Interviewer: What is the target, and what are the starting sequences?

Designer: The target is a DUF559 domain-containing protein from Caulobacter sp. NIBR1757, possibly one domain of it. The binder is a 70-residue minibinder.

Target: MSPPEVLLWSRLKRLRAQGFHFRRQTPFRGYYLDFVCFSRRLVVEVDGGQHAEDEAARHDAVRDAVLRREGFQVLRFWAGTVMGQPSEVMDAIADALARRPALRAPP
Starting binder: MRFRVEARRRGRFTIFYILDEDGDVVYVLIADASLEAVEESFRTGDFSRLPERFRRPFREALRRLRALEQ

Predicted structure:
């Protein structure tokens, strides 16, 4: 995991006390998800790098559409934002979790 | 544009939520800028109204949003 992913994971683990269980680097529908909370169908992704190329952006758009069709929200943060303003990132994640209905465990 | 932007002040920065047509947040961006400036920037593709250190994340978000529409 990259440094911003390490930092975010350490913070996401703390949400377990509030009932939000994130998994990291999780395979789903032929893709790997950076961080996912299945009970709220929330995926959190960290955009790294300097400049996304158009092909990478199109590939991510197709993946995101698949996830959205399955009822997931995909929430993205820039790596520099994770490193520079981690408390604000965590507030945004908490807000997204609070807005999403809780799911019963899948059958 | 098929996406909406909402803002919420958090301390010294404003958090910008970019929502899809279903009302789900798809990007969260942070800047010291007004909602009006961010909305105009997404509409025009010109981010010169934002402080320079915040421009690249918004430009990259716009690139991804446009890729979804194609």
């Amino acid at each position: 995991m990259s440094p911003p992913e390490v930092l975010l994971w350490s913070r996401l683990k703390r949400l377990r006390a509030q009932g939000f269980h994130f998994r990291r680097q999780t395979p789903f529908r032929g893709y790997y998800l950076d961080f996912v909370c299945f009970s709220r169908r929330l995926v959190v992704e960290v955009d790294g790098g300097q400049h996304a190329e158009d092909e990478a952006a199109r590939h991510d758009a197709v993946r995101d559409a698949v996830l959205r069709r399955e009822g997931f929200q995909v929430l993205r943060f820039w790596a520099g934002t994770v490193m520079g303003q981690p408390s604000e990132v965590m507030d945004a994640i908490a807000d997204a979790l609070a807005r999403r209905p809780a799911l019963r465990a899948p059958p | 544009m098929r996406f909406r932007v909402e803002a919420r002040r958090r301390g010294r920065f404003t958090i910008f939520y970019i929502l899809d047509e279903d009302g789900d947040v798809v990007y969260v961006l942070i800047a010291d800028a007004s909602l009006e400036a961010v909305e105009e920037s997404f509409r025009t593709g010109d981010f010169s109204r934002l402080p320079e250190r915040f421009r690249r994340p918004f430009r990259e978000a716009l690139r991804r949003l446009r890729a979804l529409e194609q």

Interviewer: How does the starting design sit?

Designer: In the model, its third strand runs beside the target strand holding R76 and F77, and V28 pairs with R76 backbone to backbone. The binder's second helix lies over D47, A57, D60, A61 and W78. On the first strand, R8 and R10 reach the target's acidic D95. These structures and every outcome we discuss are computed; nobody has tested them at the bench.

Interviewer: Consider V to A at position 26, on the binder's third strand. Does it raise, lower, or preserve binding to the target?

Designer: It is predicted to preserve it, so the starting design remains the best design so far. V26 only grazes the target's R68 and R76, and A26 does much the same with V74 and R76. The likely reason is that a side chain making so little contact has little to lose by shrinking.

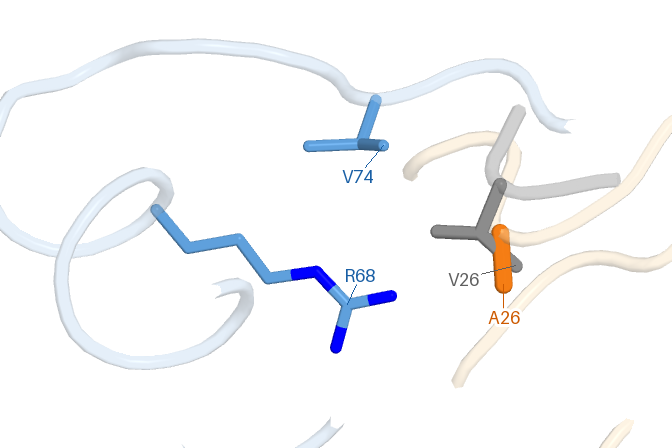
V to A at position 26, with the old side chain in gray, the new one in orange and the target's R68 and V74 in blue. Only one of the repeated predictions is pictured each time, with dashes for its possible hydrogen bonds; a bond that most other predictions lack is treated as absent in the text.

Interviewer: Would L to M at position 68, on the second helix, make the binder better?

Designer: Probably not; it is predicted to look unchanged, and the starting design stays in front. L68 rests on the target's A61, while M68 finds no lasting contact. The whole binder also shifts: R10 trades its salt bridge with D95 for one with E88, and R8 loses its own with D95. Those new contacts may offset the losses, though the model doesn't separate them.

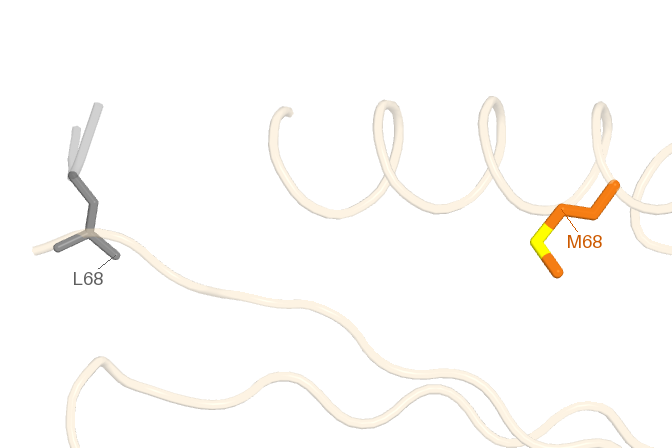
L to M at position 68, with the old binder laid onto the new pose and no target residue close enough to draw.

Interviewer: Does V to L at position 25, in the loop before the third strand, strengthen how the binder holds onto the target?

Designer: No, binding is predicted to stay roughly where it was, and the starting design is kept. V25 sits against the target's L75; L25 keeps that contact and adds Q73. Both side chains are greasy, so the edit probably changes size more than character.

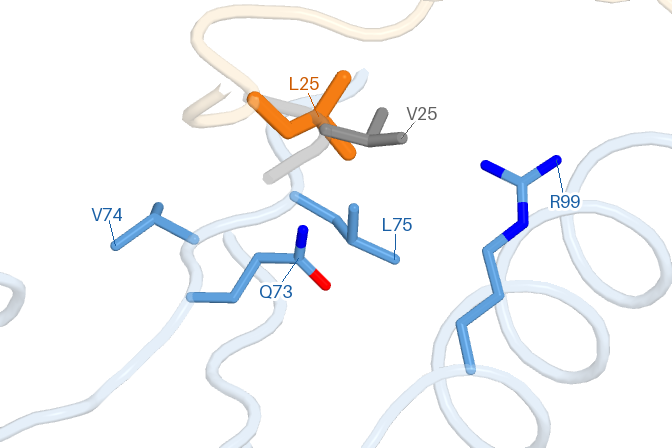
V to L at position 25, beside the target's Q73, V74, L75 and R99.

Interviewer: True or false: the variant with R to N at position 10, on the first strand, would outperform the best design so far in binding the target.

Designer: False, the two are predicted to tie, so R10 stays. R10 lies against the target's D91 and forms a salt bridge with D95. N10 is uncharged and merely brushes E88. The binder shifts, and its R53 gains a salt bridge with the target's D64, which may help make up for the lost charge pairing.

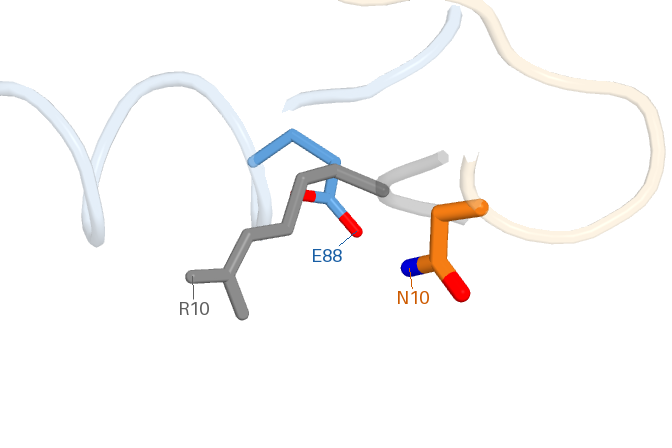
R to N at position 10, with the old binder laid onto the new pose and the target's E88 drawn.

Interviewer: Back to position 25. Consider V to M there. Does it raise, lower, or preserve binding to the target?

Designer: The prediction is that it preserves it, and V25 is retained. The side chain leaves L75 and lies against the target's D95, A96 and R99 instead, while the residue's backbone hydrogen-bonds to Q73. As with leucine, one greasy side chain replaces another, which probably explains why little changes.

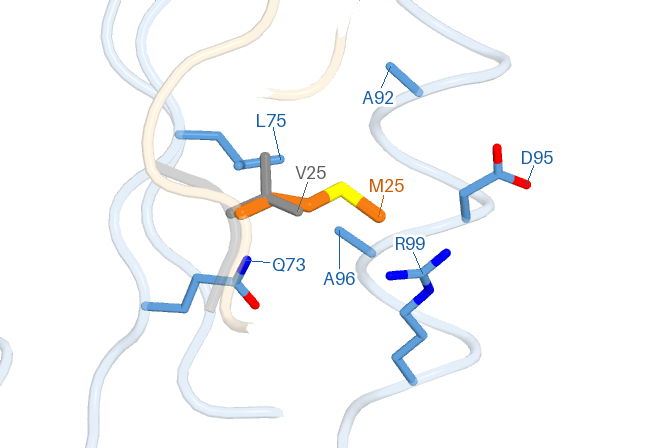
V to M at position 25, among the target's Q73, L75, A92, D95, A96 and R99.

Interviewer: Would Y to K at position 27, on the third strand, make the binder better?

Designer: Probably not; it is predicted to look worse, and Y27 stays. In the starting design Y27 lies against the target's R76. With K27 the model no longer settles on a trustworthy pose, so its contacts can't be read. A likely problem is charge: lysine brings a second positive group towards R76.

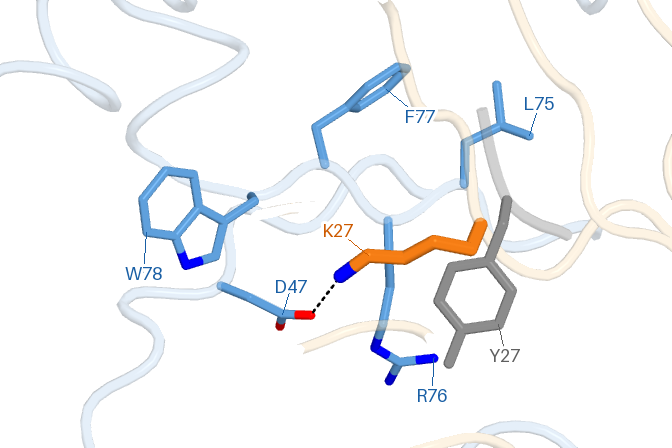
Y to K at position 27, facing the target's D47, L75, R76, F77 and W78.

Interviewer: Does L to W at position 68 strengthen how the binder holds onto the target?

Designer: No, predicted binding stays roughly where it was, and L68 is kept. The larger W68 skims the target's A61, D64, R68 and R76 without settling firmly on any of them. R10 also loses its salt bridge with D95. Extra bulk alone doesn't seem to buy a better contact here.

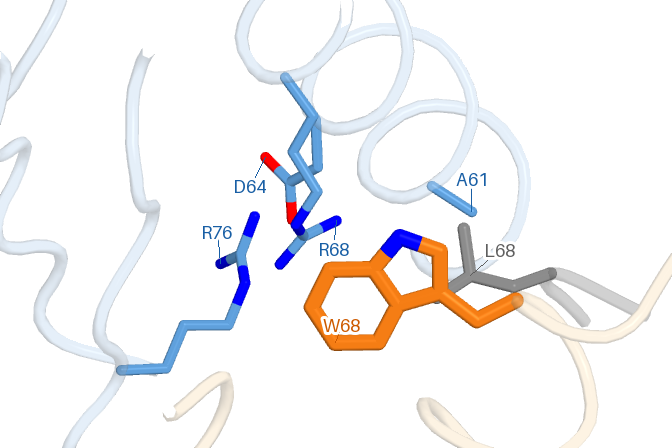
L to W at position 68, near the target's A61, D64, R68 and R76.

Interviewer: True or false: the variant with R to L at position 10 would outperform the best design so far in binding the target.

Designer: False, it is predicted to underperform, so R10 remains. The salt bridge with D95 can't form, and the model gives no pose it is sure of. Leucine is greasy and uncharged, probably a poor match for a patch holding E88, D91 and D95. Asparagine lacks the charge too, but is at least polar.

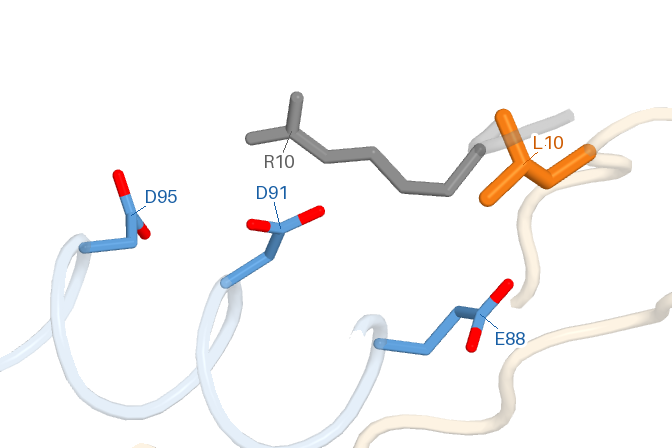
R to L at position 10, facing the target's E88, D91 and D95.

Interviewer: Consider Y to N at position 27. Does it raise, lower, or preserve binding to the target?

Designer: It preserves it, by prediction, and the starting design still leads. N27 makes only light contact with R76, and the neighbouring V28 loses its backbone pairing with R76. In exchange, V26 settles against the target's R68. Asparagine adds no positive charge beside R76, which may be why it is tolerated better than lysine.

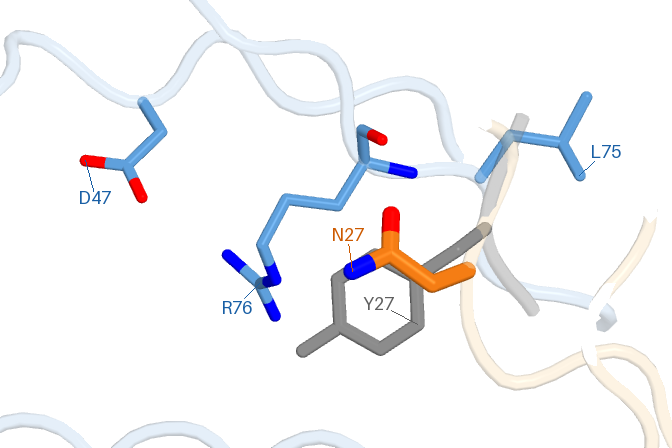
Y to N at position 27, beside the target's D47, L75 and R76.

Interviewer: Would L to E at position 68 make the binder better?

Designer: Probably not; it is predicted to look unchanged, and L68 stays. E68 has no lasting contact with the target, and the pose moves. R10 switches its salt bridge from D95 to E88, and R53 gains one with D64, while R8 loses its link to D95. Gains and losses elsewhere may balance, but the contacts don't settle it.

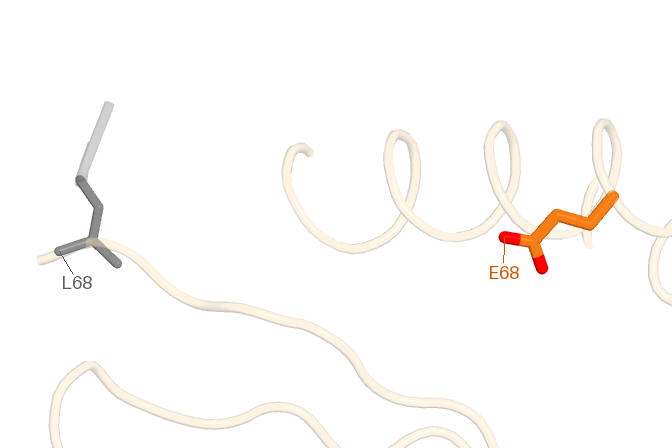
L to E at position 68, with the old binder laid onto the new pose and no target residue close enough to draw.

Interviewer: Does E to R at position 60, on the second helix, strengthen how the binder holds onto the target?

Designer: Yes, it is predicted to strengthen binding, and this variant becomes the best design so far. E60 only lies against the target's W78. R60 keeps that contact, forms salt bridges with D47 and E53, and hydrogen-bonds to the backbone of G49. The likely reason is charge: a positive side chain suits these acids where a negative one doesn't.

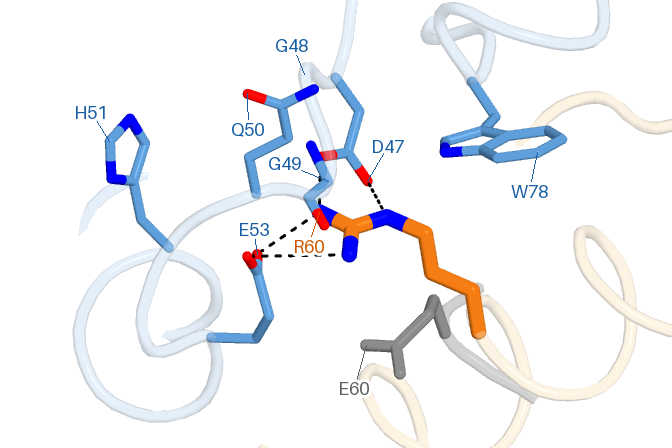
E to R at position 60, among the target's D47, G48, G49, Q50, H51, E53 and W78.

Interviewer: With R60 in place, true or false: the variant with Y to F at position 27 would outperform the best design so far in binding the target.

Designer: False, it is predicted to underperform, so Y27 is kept alongside R60. In this background Y27 hydrogen-bonds to the target's D47 and lies against R76 and W78. F27 keeps the aromatic ring and its contacts with R76 and W78, but loses the hydrogen bond. That loss of polarity is a plausible cause; R60 also loses its salt bridge with D47.

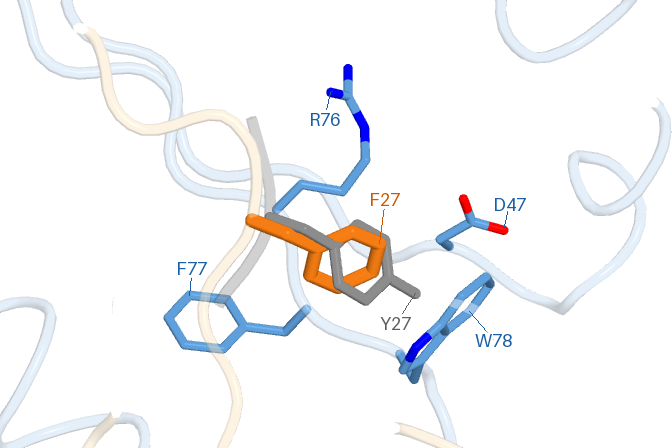
Y to F at position 27, beside the target's D47, R76, F77 and W78.

Interviewer: Consider R to K at position 64, on the second helix. Does it raise, lower, or preserve binding to the target?

Designer: It is predicted to lower it, so R64 stays. The listed contacts don't explain why. K64 keeps the salt bridges with the target's D47 and D60 and still lies against A57. It even avoids the close approach to the positive R76.

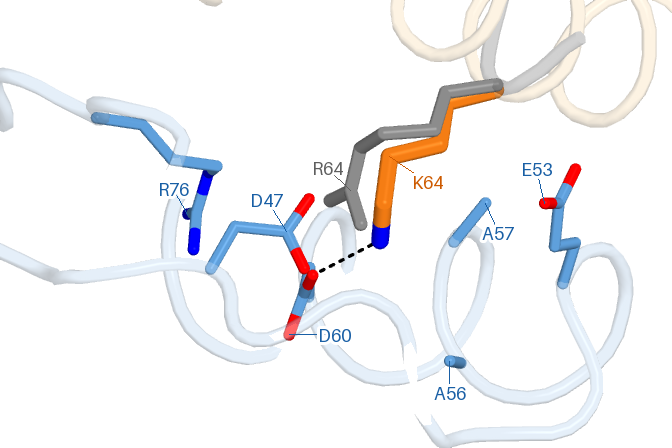
R to K at position 64, near the target's D47, E53, A56, A57, D60 and R76.

Interviewer: Would I to A at position 30, on the third strand, make the binder better?

Designer: Probably, yes; the model ranks it higher, and A30 joins R60 in the best design so far. I30 touches the target's T81, Q85, E88 and V89. A30 keeps only T81 and Q85, with a backbone hydrogen bond to T81. The binder shifts, and R10 now pairs with E88 rather than D95. Perhaps the smaller side chain makes room for that closer fit.

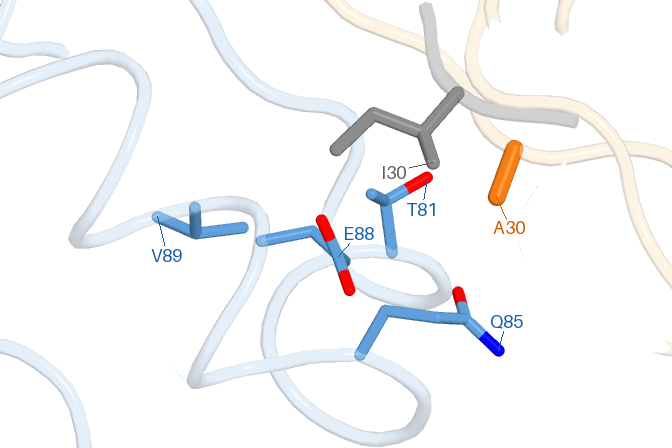
I to A at position 30, beside the target's T81, Q85, E88 and V89.

Interviewer: On that new background, does L to N at position 68 strengthen how the binder holds onto the target?

Designer: Yes, binding is predicted to get stronger, and N68 is carried forward with R60 and A30. L68 lies against the target's A61 and D64. N68 stays on A61 and hydrogen-bonds to D64, something leucine's side chain can't do. That polar match is the likely gain, even though the binder's D20 loses its salt bridge with the target's R68.

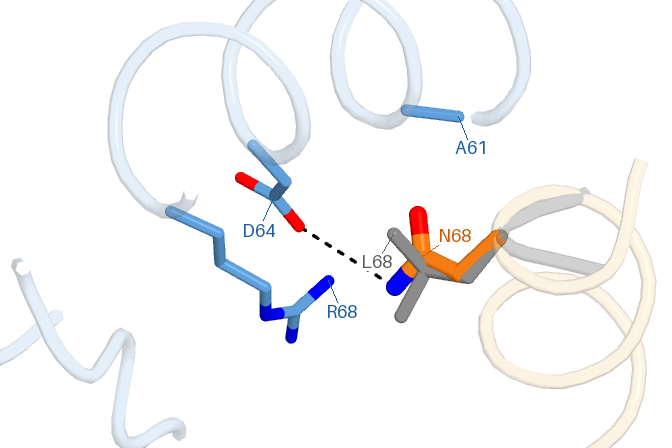
L to N at position 68, beside the target's A61, D64 and R68.

Interviewer: True or false: the variant with V to T at position 28, on the third strand, would outperform the best design so far in binding the target.

Designer: False, it is predicted to underperform by a wide margin, so V28 stays. T28 keeps the backbone pairing with the target's R76 and W78 and still touches F77. The side chain is similar in size but more polar, probably a poorer match for F77. Elsewhere, A30 loses contact with Q85 and R60 with W78.

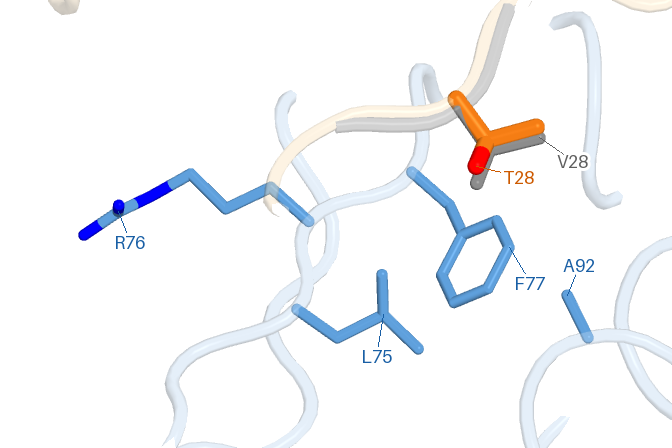
V to T at position 28, near the target's L75, R76, F77 and A92.

Interviewer: So which design finishes on top?

Designer: The one carrying E to R at position 60, I to A at position 30 and L to N at position 68. It is predicted to be far better than the start, with a confidently modelled interface.

Final binder: MRFRVEARRRGRFTIFYILDEDGDVVYVLAADASLEAVEESFRTGDFSRLPERFRRPFRRALRRLRANEQ

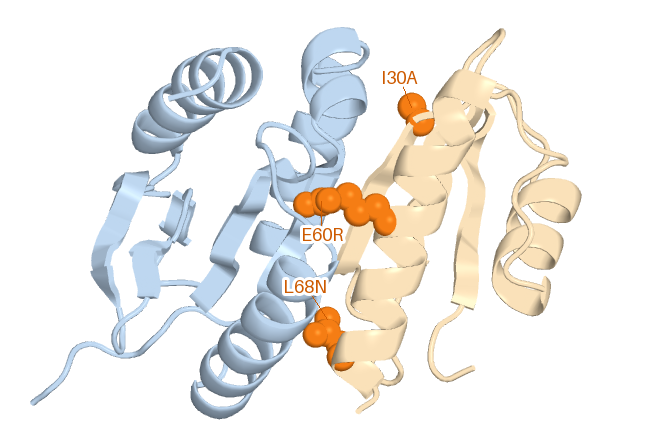
The whole final complex, with the target in pale blue, the binder in pale orange and the side chains that differ from the start as orange spheres.

Interviewer: What does this target want from a binder?

Designer: The predictions favor a third strand paired with the target's R76 and W78, with a greasy V28 against F77. At position 27, they favor tyrosine, which can meet both D47 and R76; lysine and phenylalanine look worse, while asparagine ties only in the starting background.

On the second helix, they favor arginine at 60 and 64, facing the acids D47 and D60, though why lysine falls short at 64 is unclear. Position 68 suits asparagine beside D64, tested only after the other two gains; methionine, tryptophan and glutamate bring nothing extra in the starting design.

Position 30 favors a small alanine near T81 and Q85, though the accompanying shift in pose blurs the cause. At position 10, arginine suits the acidic patch around E88 and D95; asparagine is tolerated, but greasy leucine is best avoided. Positions 25 and 26 look forgiving: the greasy swaps tried there change little.